# Fitting a nanobody to the strands of a DUF370 protein

A surface made of β-strands poses a mixed chemical problem. At this site on a DUF370 domain-containing protein from Chloroflexota, hydrophobic and aromatic side chains lie among charged and polar ones. A binder has to cover the greasy parts while giving new partners to the polar groups it shuts away from water.

Target sequence: MQIVIIGEYEVSYDAAGEPALIIHHVVRGYDAAGFDAATAAELGALLAVRQKRIRELGSYRAVFGAGGDVTLYTATNQRAVYLTSEQAARLATLLTATS

Starting nanobody: EVQLVESGGGVVQPGGSLRLSCAASGFTFSDYHMSWVRQAPGKGPEWVSWIYDDGSQTFYADSVKGRFTISRDNSKNTLYLQMNSLRPEDTALYYCARDDPRDVGNPYDYSSQGTLVTVSS

Structure prediction before any mutation:
């Protein structure tokens, strides 16, 4: 299991975990998002492409900006996670590292 | 300087239709996703619908899917909500809301005015 700080978030990733990916908001002290291994891998691939698009990922709607930023919305349209382009790139690296 | 002004509310019978408008000023409208939010008497705010900044994608709360249609005209800085097959439970004050993706944990940036929709026999 890896734990890294990306912006305002503590991100824990364990491909064998349930959930495999947890994005925890450090200042607010709660889990902002969680994904199983397959969905975390899909998120990593989409972040690496860096194209304007929208995808449903698990229970979240992911909105990818043309500049490489990403916002994750809940089913009730609350903004759960926002990552800048640089932060999104760091997350992509974490989720796509297979060696 | 950000202003959002809703209009088009009124009293309508069950099964009726209304079209709401939201005129935006004081910001670059086409840079923002937009939402409709409603607040029924004695309840907290309820998200209704959301539209992408270029209008290409839309999403709806389950309670309004198939009855309500969100749209926008970026050349007129205007957001719309077409409400069909209205029910008494749709009675609420309706607000348009600007979506700032960087404002995590608070999904709404909306005016205090709104437009009232009353659905009654």

All structures and outcomes here come from computational prediction, and real binding may differ. Residues are numbered sequentially along each chain, without an antibody numbering scheme. Every edit is in the nanobody, and each mutant is compared with the baseline, the best design up to that point.

## Glycine in place of Asn106

This edit in CDR3, the nanobody's third binding loop, is predicted to be neutral. The starting design has no reliable placement on the target, so the contacts of Asn106 are unknown. The glycine backbone forms a hydrogen bond to target Arg79, but this brings no clear advantage, and the baseline stays.

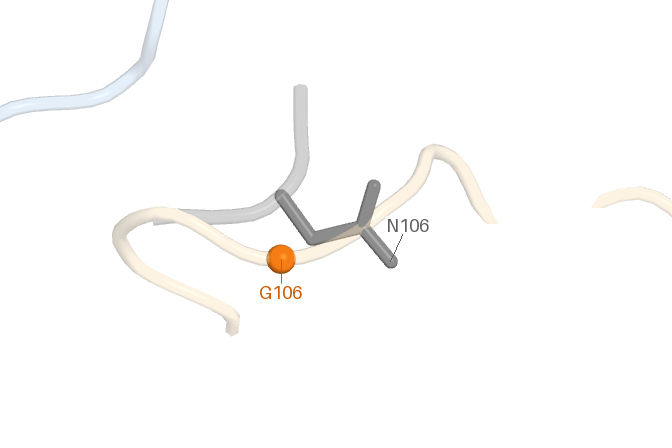
Glycine in place of Asn106, with the old side chain gray and the new residue orange; target residues, blue in these close-ups, are too distant to appear here. Dashes in these pictures mark polar contacts in a single prediction; some don't hold up in repeat predictions, and the text doesn't count them.

## Serine in place of Asp103, asparagine in place of Gly105, glycine in place of Asn106

The triple mutant ranks lower. It removes a negative charge from CDR3 and shifts a flexible glycine one place along the loop. Neither design docks convincingly, so contacts cannot explain the loss.

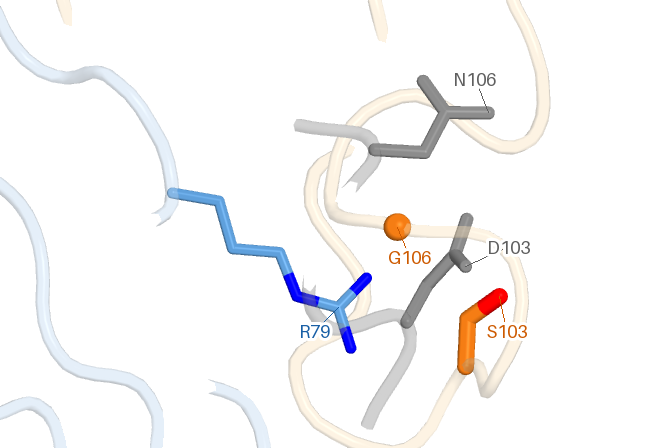
Serine in place of Asp103 and glycine in place of Asn106 near target Arg79, with the old binder overlaid on the new pose.

## Asparagine in place of Asp103

Predicted affinity falls with this single edit. The amide keeps the shape of aspartate while dropping its charge, but the binding geometry remains uncertain. Neutralizing this position is not enough to settle the starting design.

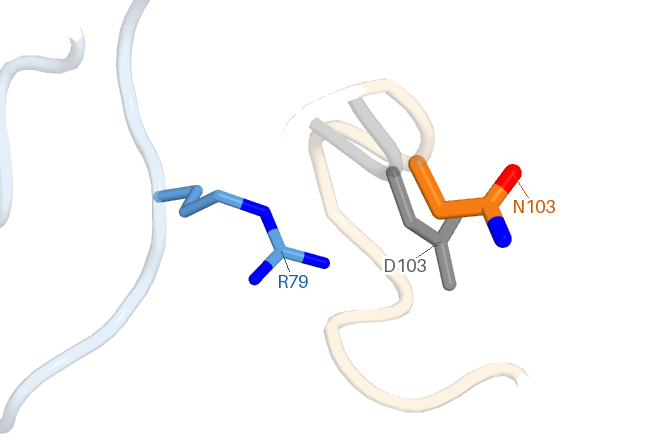
Asparagine in place of Asp103, beside target Arg79.

## Asparagine in place of Trp50, glutamine in place of Pro101

This mutant is expected to be a weaker binder. It gives up a large aromatic surface at the edge of CDR2 and a backbone constraint in CDR3. With no trustworthy pose, and two edits at once, the cause is unclear.

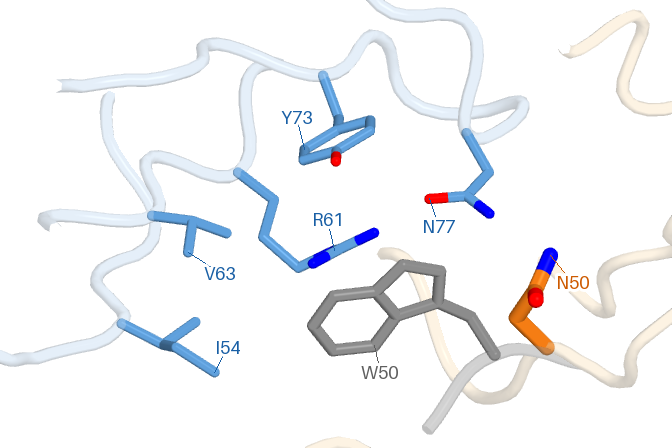
Asparagine in place of Trp50, with target Ile54, Arg61, Val63, Tyr73 and Asn77.

## Lysine in place of Ser30, aspartate in place of His33

Together these edits are predicted to be deleterious. They add opposite charges to CDR1, but the nanobody still finds no definite position, and no target partner can be assigned to either charge.

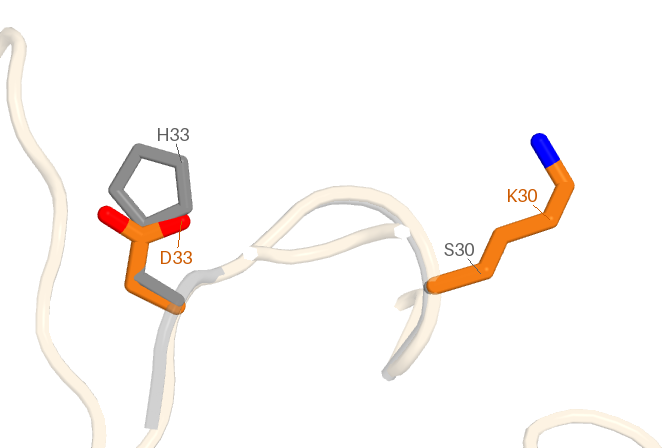
Lysine in place of Ser30 and aspartate in place of His33, with the old binder overlaid on the new pose and no target residue near enough to draw.

## Glutamine in place of Asp103, tryptophan in place of Pro107

The pair ranks below the baseline. CDR3 gains a longer, neutral amide and trades a rigid proline for a bulky ring. The complex stays unresolved, leaving no contacts to interpret.

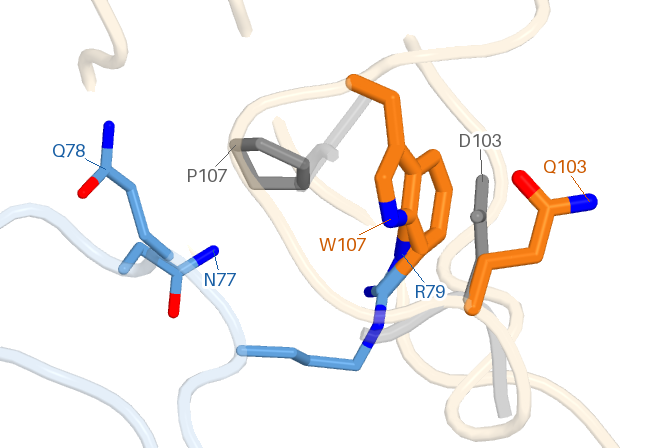
Glutamine in place of Asp103 and tryptophan in place of Pro107, near target Asn77, Gln78 and Arg79.

## Asparagine in place of Asp103, glutamate in place of Tyr108

Predicted affinity falls here too. In effect, a negative charge moves along CDR3 and an aromatic ring is lost. No dependable pose emerges, and the starting design remains the baseline.

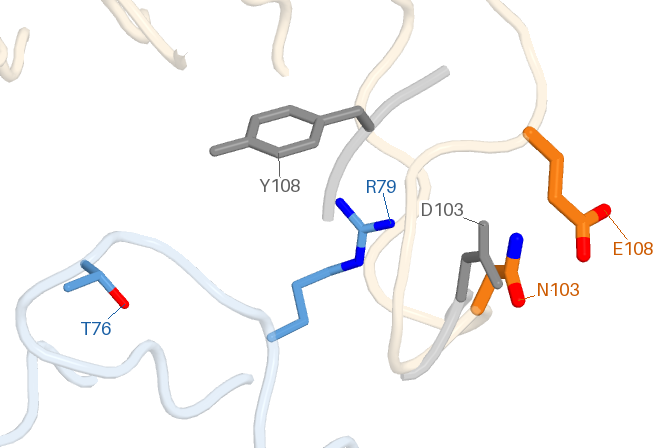
Asparagine in place of Asp103 and glutamate in place of Tyr108, with target Thr76 and Arg79.

## Glutamine in place of Tyr52, glutamine in place of Pro101, asparagine in place of Asp103

Predicted affinity rises, and all three edits enter the baseline. The nanobody now has a defined interface. Its Gln52 rests against target Ile54, while its Gln101 forms a hydrogen bond to target Thr71 and lies against target Tyr82. Binder Asn103 links to target Arg79 through a backbone hydrogen bond.

Glutamine plausibly suits this mixed surface because its methylene groups can pack while its amide makes hydrogen bonds. Still, no single edit can take the credit. Those at 101 and 103 both appear in earlier, lower-ranking mutants, so the gain may come from position 52 or from the combination.

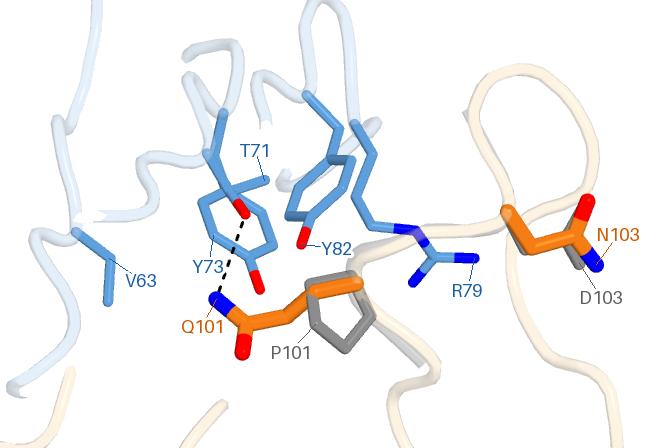
Glutamine in place of Pro101 and asparagine in place of Asp103, with target Val63, Thr71, Tyr73, Arg79 and Tyr82.

## Tryptophan in place of Asp53, methionine in place of Gln57, phenylalanine in place of Gln101

This mutant is expected to be a much weaker binder and is dropped. In the baseline, binder Asp53 forms a salt bridge with target Lys52, binder Gln57 leans on target Ile54, and binder Gln101 bonds to target Thr71. With three hydrophobic replacements, the defined pose disappears. Losing the charge pair and the hydrogen bond is a plausible cause, though the added bulk may also matter.

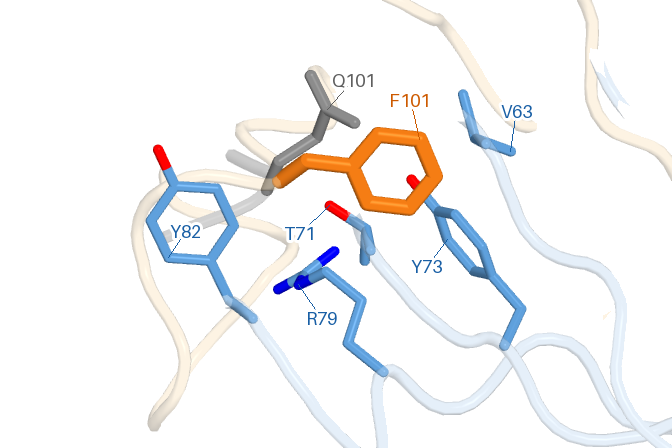
Phenylalanine in place of Gln101, overlaid on the earlier pose with target Val63, Thr71, Tyr73, Arg79 and Tyr82.

## Glycine in place of Asn106, phenylalanine in place of Tyr108

Predicted affinity rises sharply, and both edits are carried forward. Before them, binder Asn106 has a backbone hydrogen bond to target Arg79, and binder Tyr108 has a hydrogen bond to target Asn77. Afterwards, the glycine only grazes target Arg28 and Gln78, and the phenylalanine only brushes target Asn77 and Gln78. Elsewhere, binder Gln101 gains packing against target Thr71.

The thinner local contacts do not explain so large a gain. Perhaps a more flexible backbone and one less hydroxyl to bury let CDR3 seat better as a whole. The glycine edit alone is neutral in the starting design, but that different background cannot tell us which edit matters here.

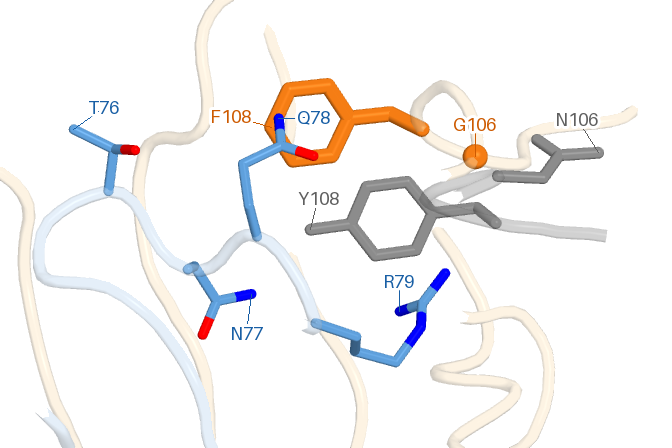
Glycine in place of Asn106 and phenylalanine in place of Tyr108, beside target Thr76, Asn77, Gln78 and Arg79.

## Asparagine in place of His33, serine in place of Thr58

The double mutant ranks lower. Binder His33 sits against target Val63, whereas the smaller asparagine makes only glancing contact with target Tyr73. Neither threonine nor serine at binder position 58 touches the target consistently. Lost ring packing is therefore the likelier explanation, although the edits are not tested separately.

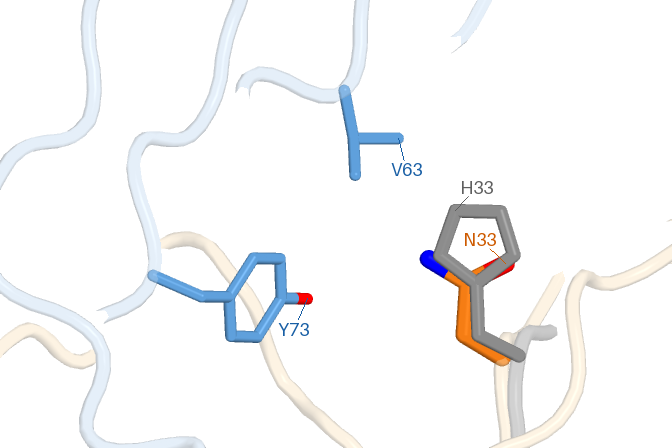
Asparagine in place of His33, with target Val63 and Tyr73.

## Proline in place of Gln101

Restoring the original proline is predicted to be strongly deleterious. Like glutamine, it nestles against target Thr71 and Tyr82, but the hydrogen bond to that threonine is gone. This single edit isolates the value of Gln101 in the baseline. It suggests that the target hydroxyl needs a polar partner, though proline's rigid backbone could also contribute.

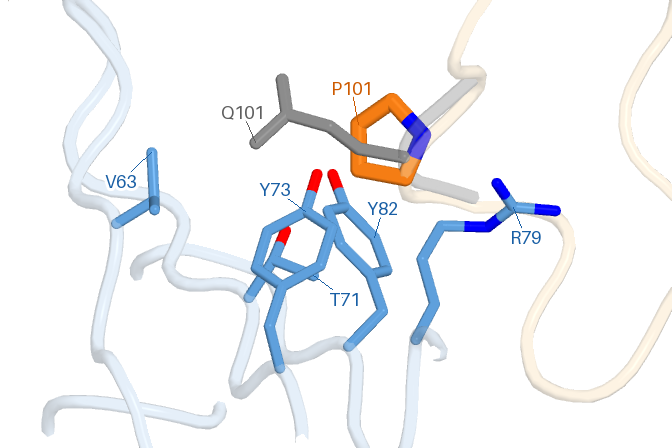
Proline in place of Gln101, among target Val63, Thr71, Tyr73, Arg79 and Tyr82.

## Isoleucine in place of His33, valine in place of Arg102

Predicted affinity falls steeply. In the baseline, His33 covers target Val63 and binder Arg102 lies against target Tyr82, but the mutant can no longer be placed reliably. Side chains that branch close to the backbone may be poor substitutes for a flat ring and a long, flexible arm. Either edit, or both, could be responsible.

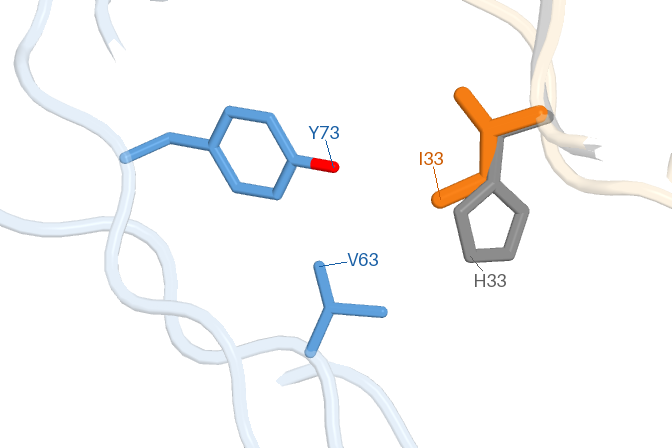
Isoleucine in place of His33, overlaid on the earlier pose with target Val63 and Tyr73.

## Isoleucine in place of Pro107

This edit is predicted to be beneficial and joins the baseline. Proline only skims target Arg79, whereas isoleucine packs against target Gln78. The larger side chain probably reaches surface that proline leaves uncovered, and releasing the ring constraint may help the loop adjust.

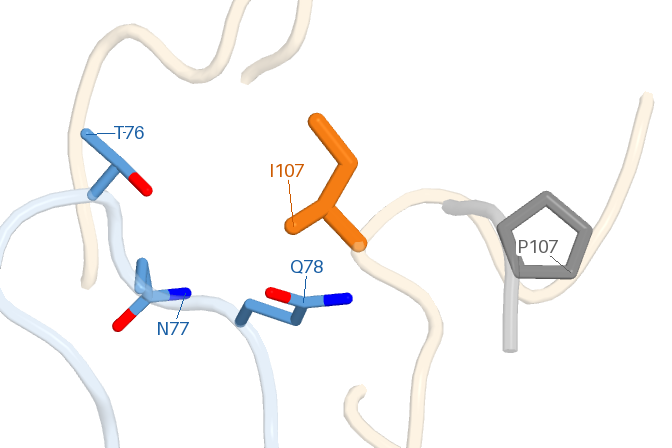
Isoleucine in place of Pro107 near target Thr76, Asn77 and Gln78, with the old binder overlaid on the new pose.

## Tryptophan in place of Gln57

The tryptophan mutant is expected to be a weaker binder, so glutamine stays. Both side chains rest on target Ile54, and the larger ring picks up no additional partner. The contacts do not show why it fares worse.

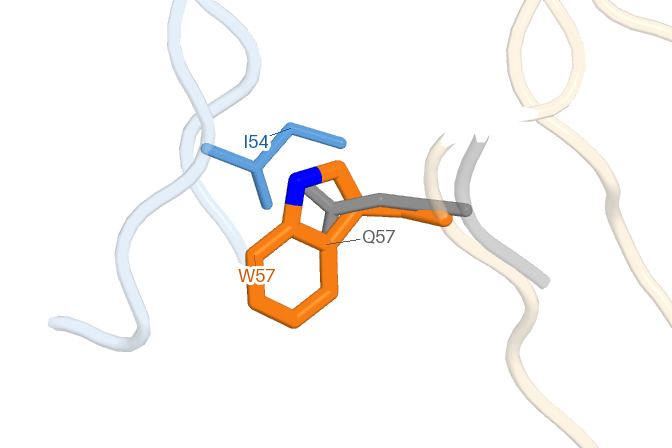
Tryptophan in place of Gln57, next to target Ile54.

## Aspartate in place of Gly106

This mutant ranks about level with the baseline and is not kept. In the current baseline, Gly106 makes a backbone hydrogen bond to target Arg79. Aspartate instead lies against target Gln78 and forms no salt bridge with the arginine. One contact may simply offset the other.

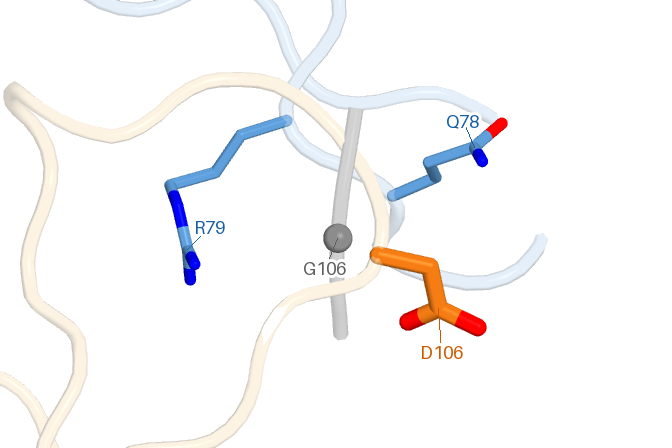
Aspartate in place of Gly106, with target Gln78 and Arg79.

## The final design

The best design is the mutant that introduces Ile107. It also carries Gln52, Gln101, Asn103, Gly106 and Phe108. It ranks far higher than the starting nanobody, and its interface is predicted with confidence.

Final sequence: EVQLVESGGGVVQPGGSLRLSCAASGFTFSDYHMSWVRQAPGKGPEWVSWIQDDGSQTFYADSVKGRFTISRDNSKNTLYLQMNSLRPEDTALYYCARDDQRNVGGIFDYSSQGTLVTVSS

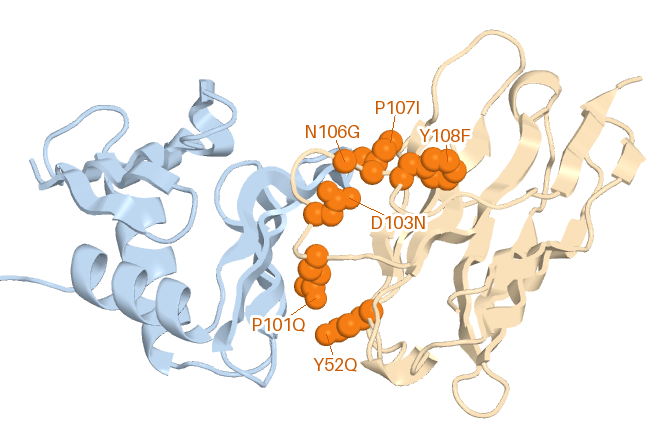
The final complex, with the target pale blue, the binder pale orange and the side chains that differ from the start as orange spheres.

## What this target wants from a binder

The predictions favor aromatic cover for the target's hydrophobic patch. Binder Trp50 spans target Ile54, Arg61, Val63, Tyr73 and Asn77, supported by the binder's His33, Trp47 and Phe59. Glutamines at binder positions 52 and 57 add packing on target Ile54.

Around that patch, the favored design pairs acids with the target's positive charges. Binder Asp53 and Asp54 form salt bridges with target Lys52, and binder Asp99 and Asp109 do so with target Arg79. That arginine also anchors CDR3 through backbone hydrogen bonds involving binder positions 100, 103, 105 and 106.

The clearest individual preferences are for a hydrogen-bonding glutamine at binder position 101, facing target Thr71, and isoleucine at 107, against target Gln78. Nearby, binder Val104 covers target Ala80, Val81 and Tyr82. Glycine at binder position 106 and phenylalanine at 108 are favored as a pair, though 106 also tolerates aspartate.

In this interface, the predictions argue against proline at 101 or 107 and tryptophan at 57. Mutants that replace the binder's His33, Trp50, Asp53 or Arg102 also rank lower, although each carries other edits. Extra hydrophobic bulk is no dependable route to higher predicted affinity here, especially when it costs a hydrogen bond to target Thr71 or a salt bridge.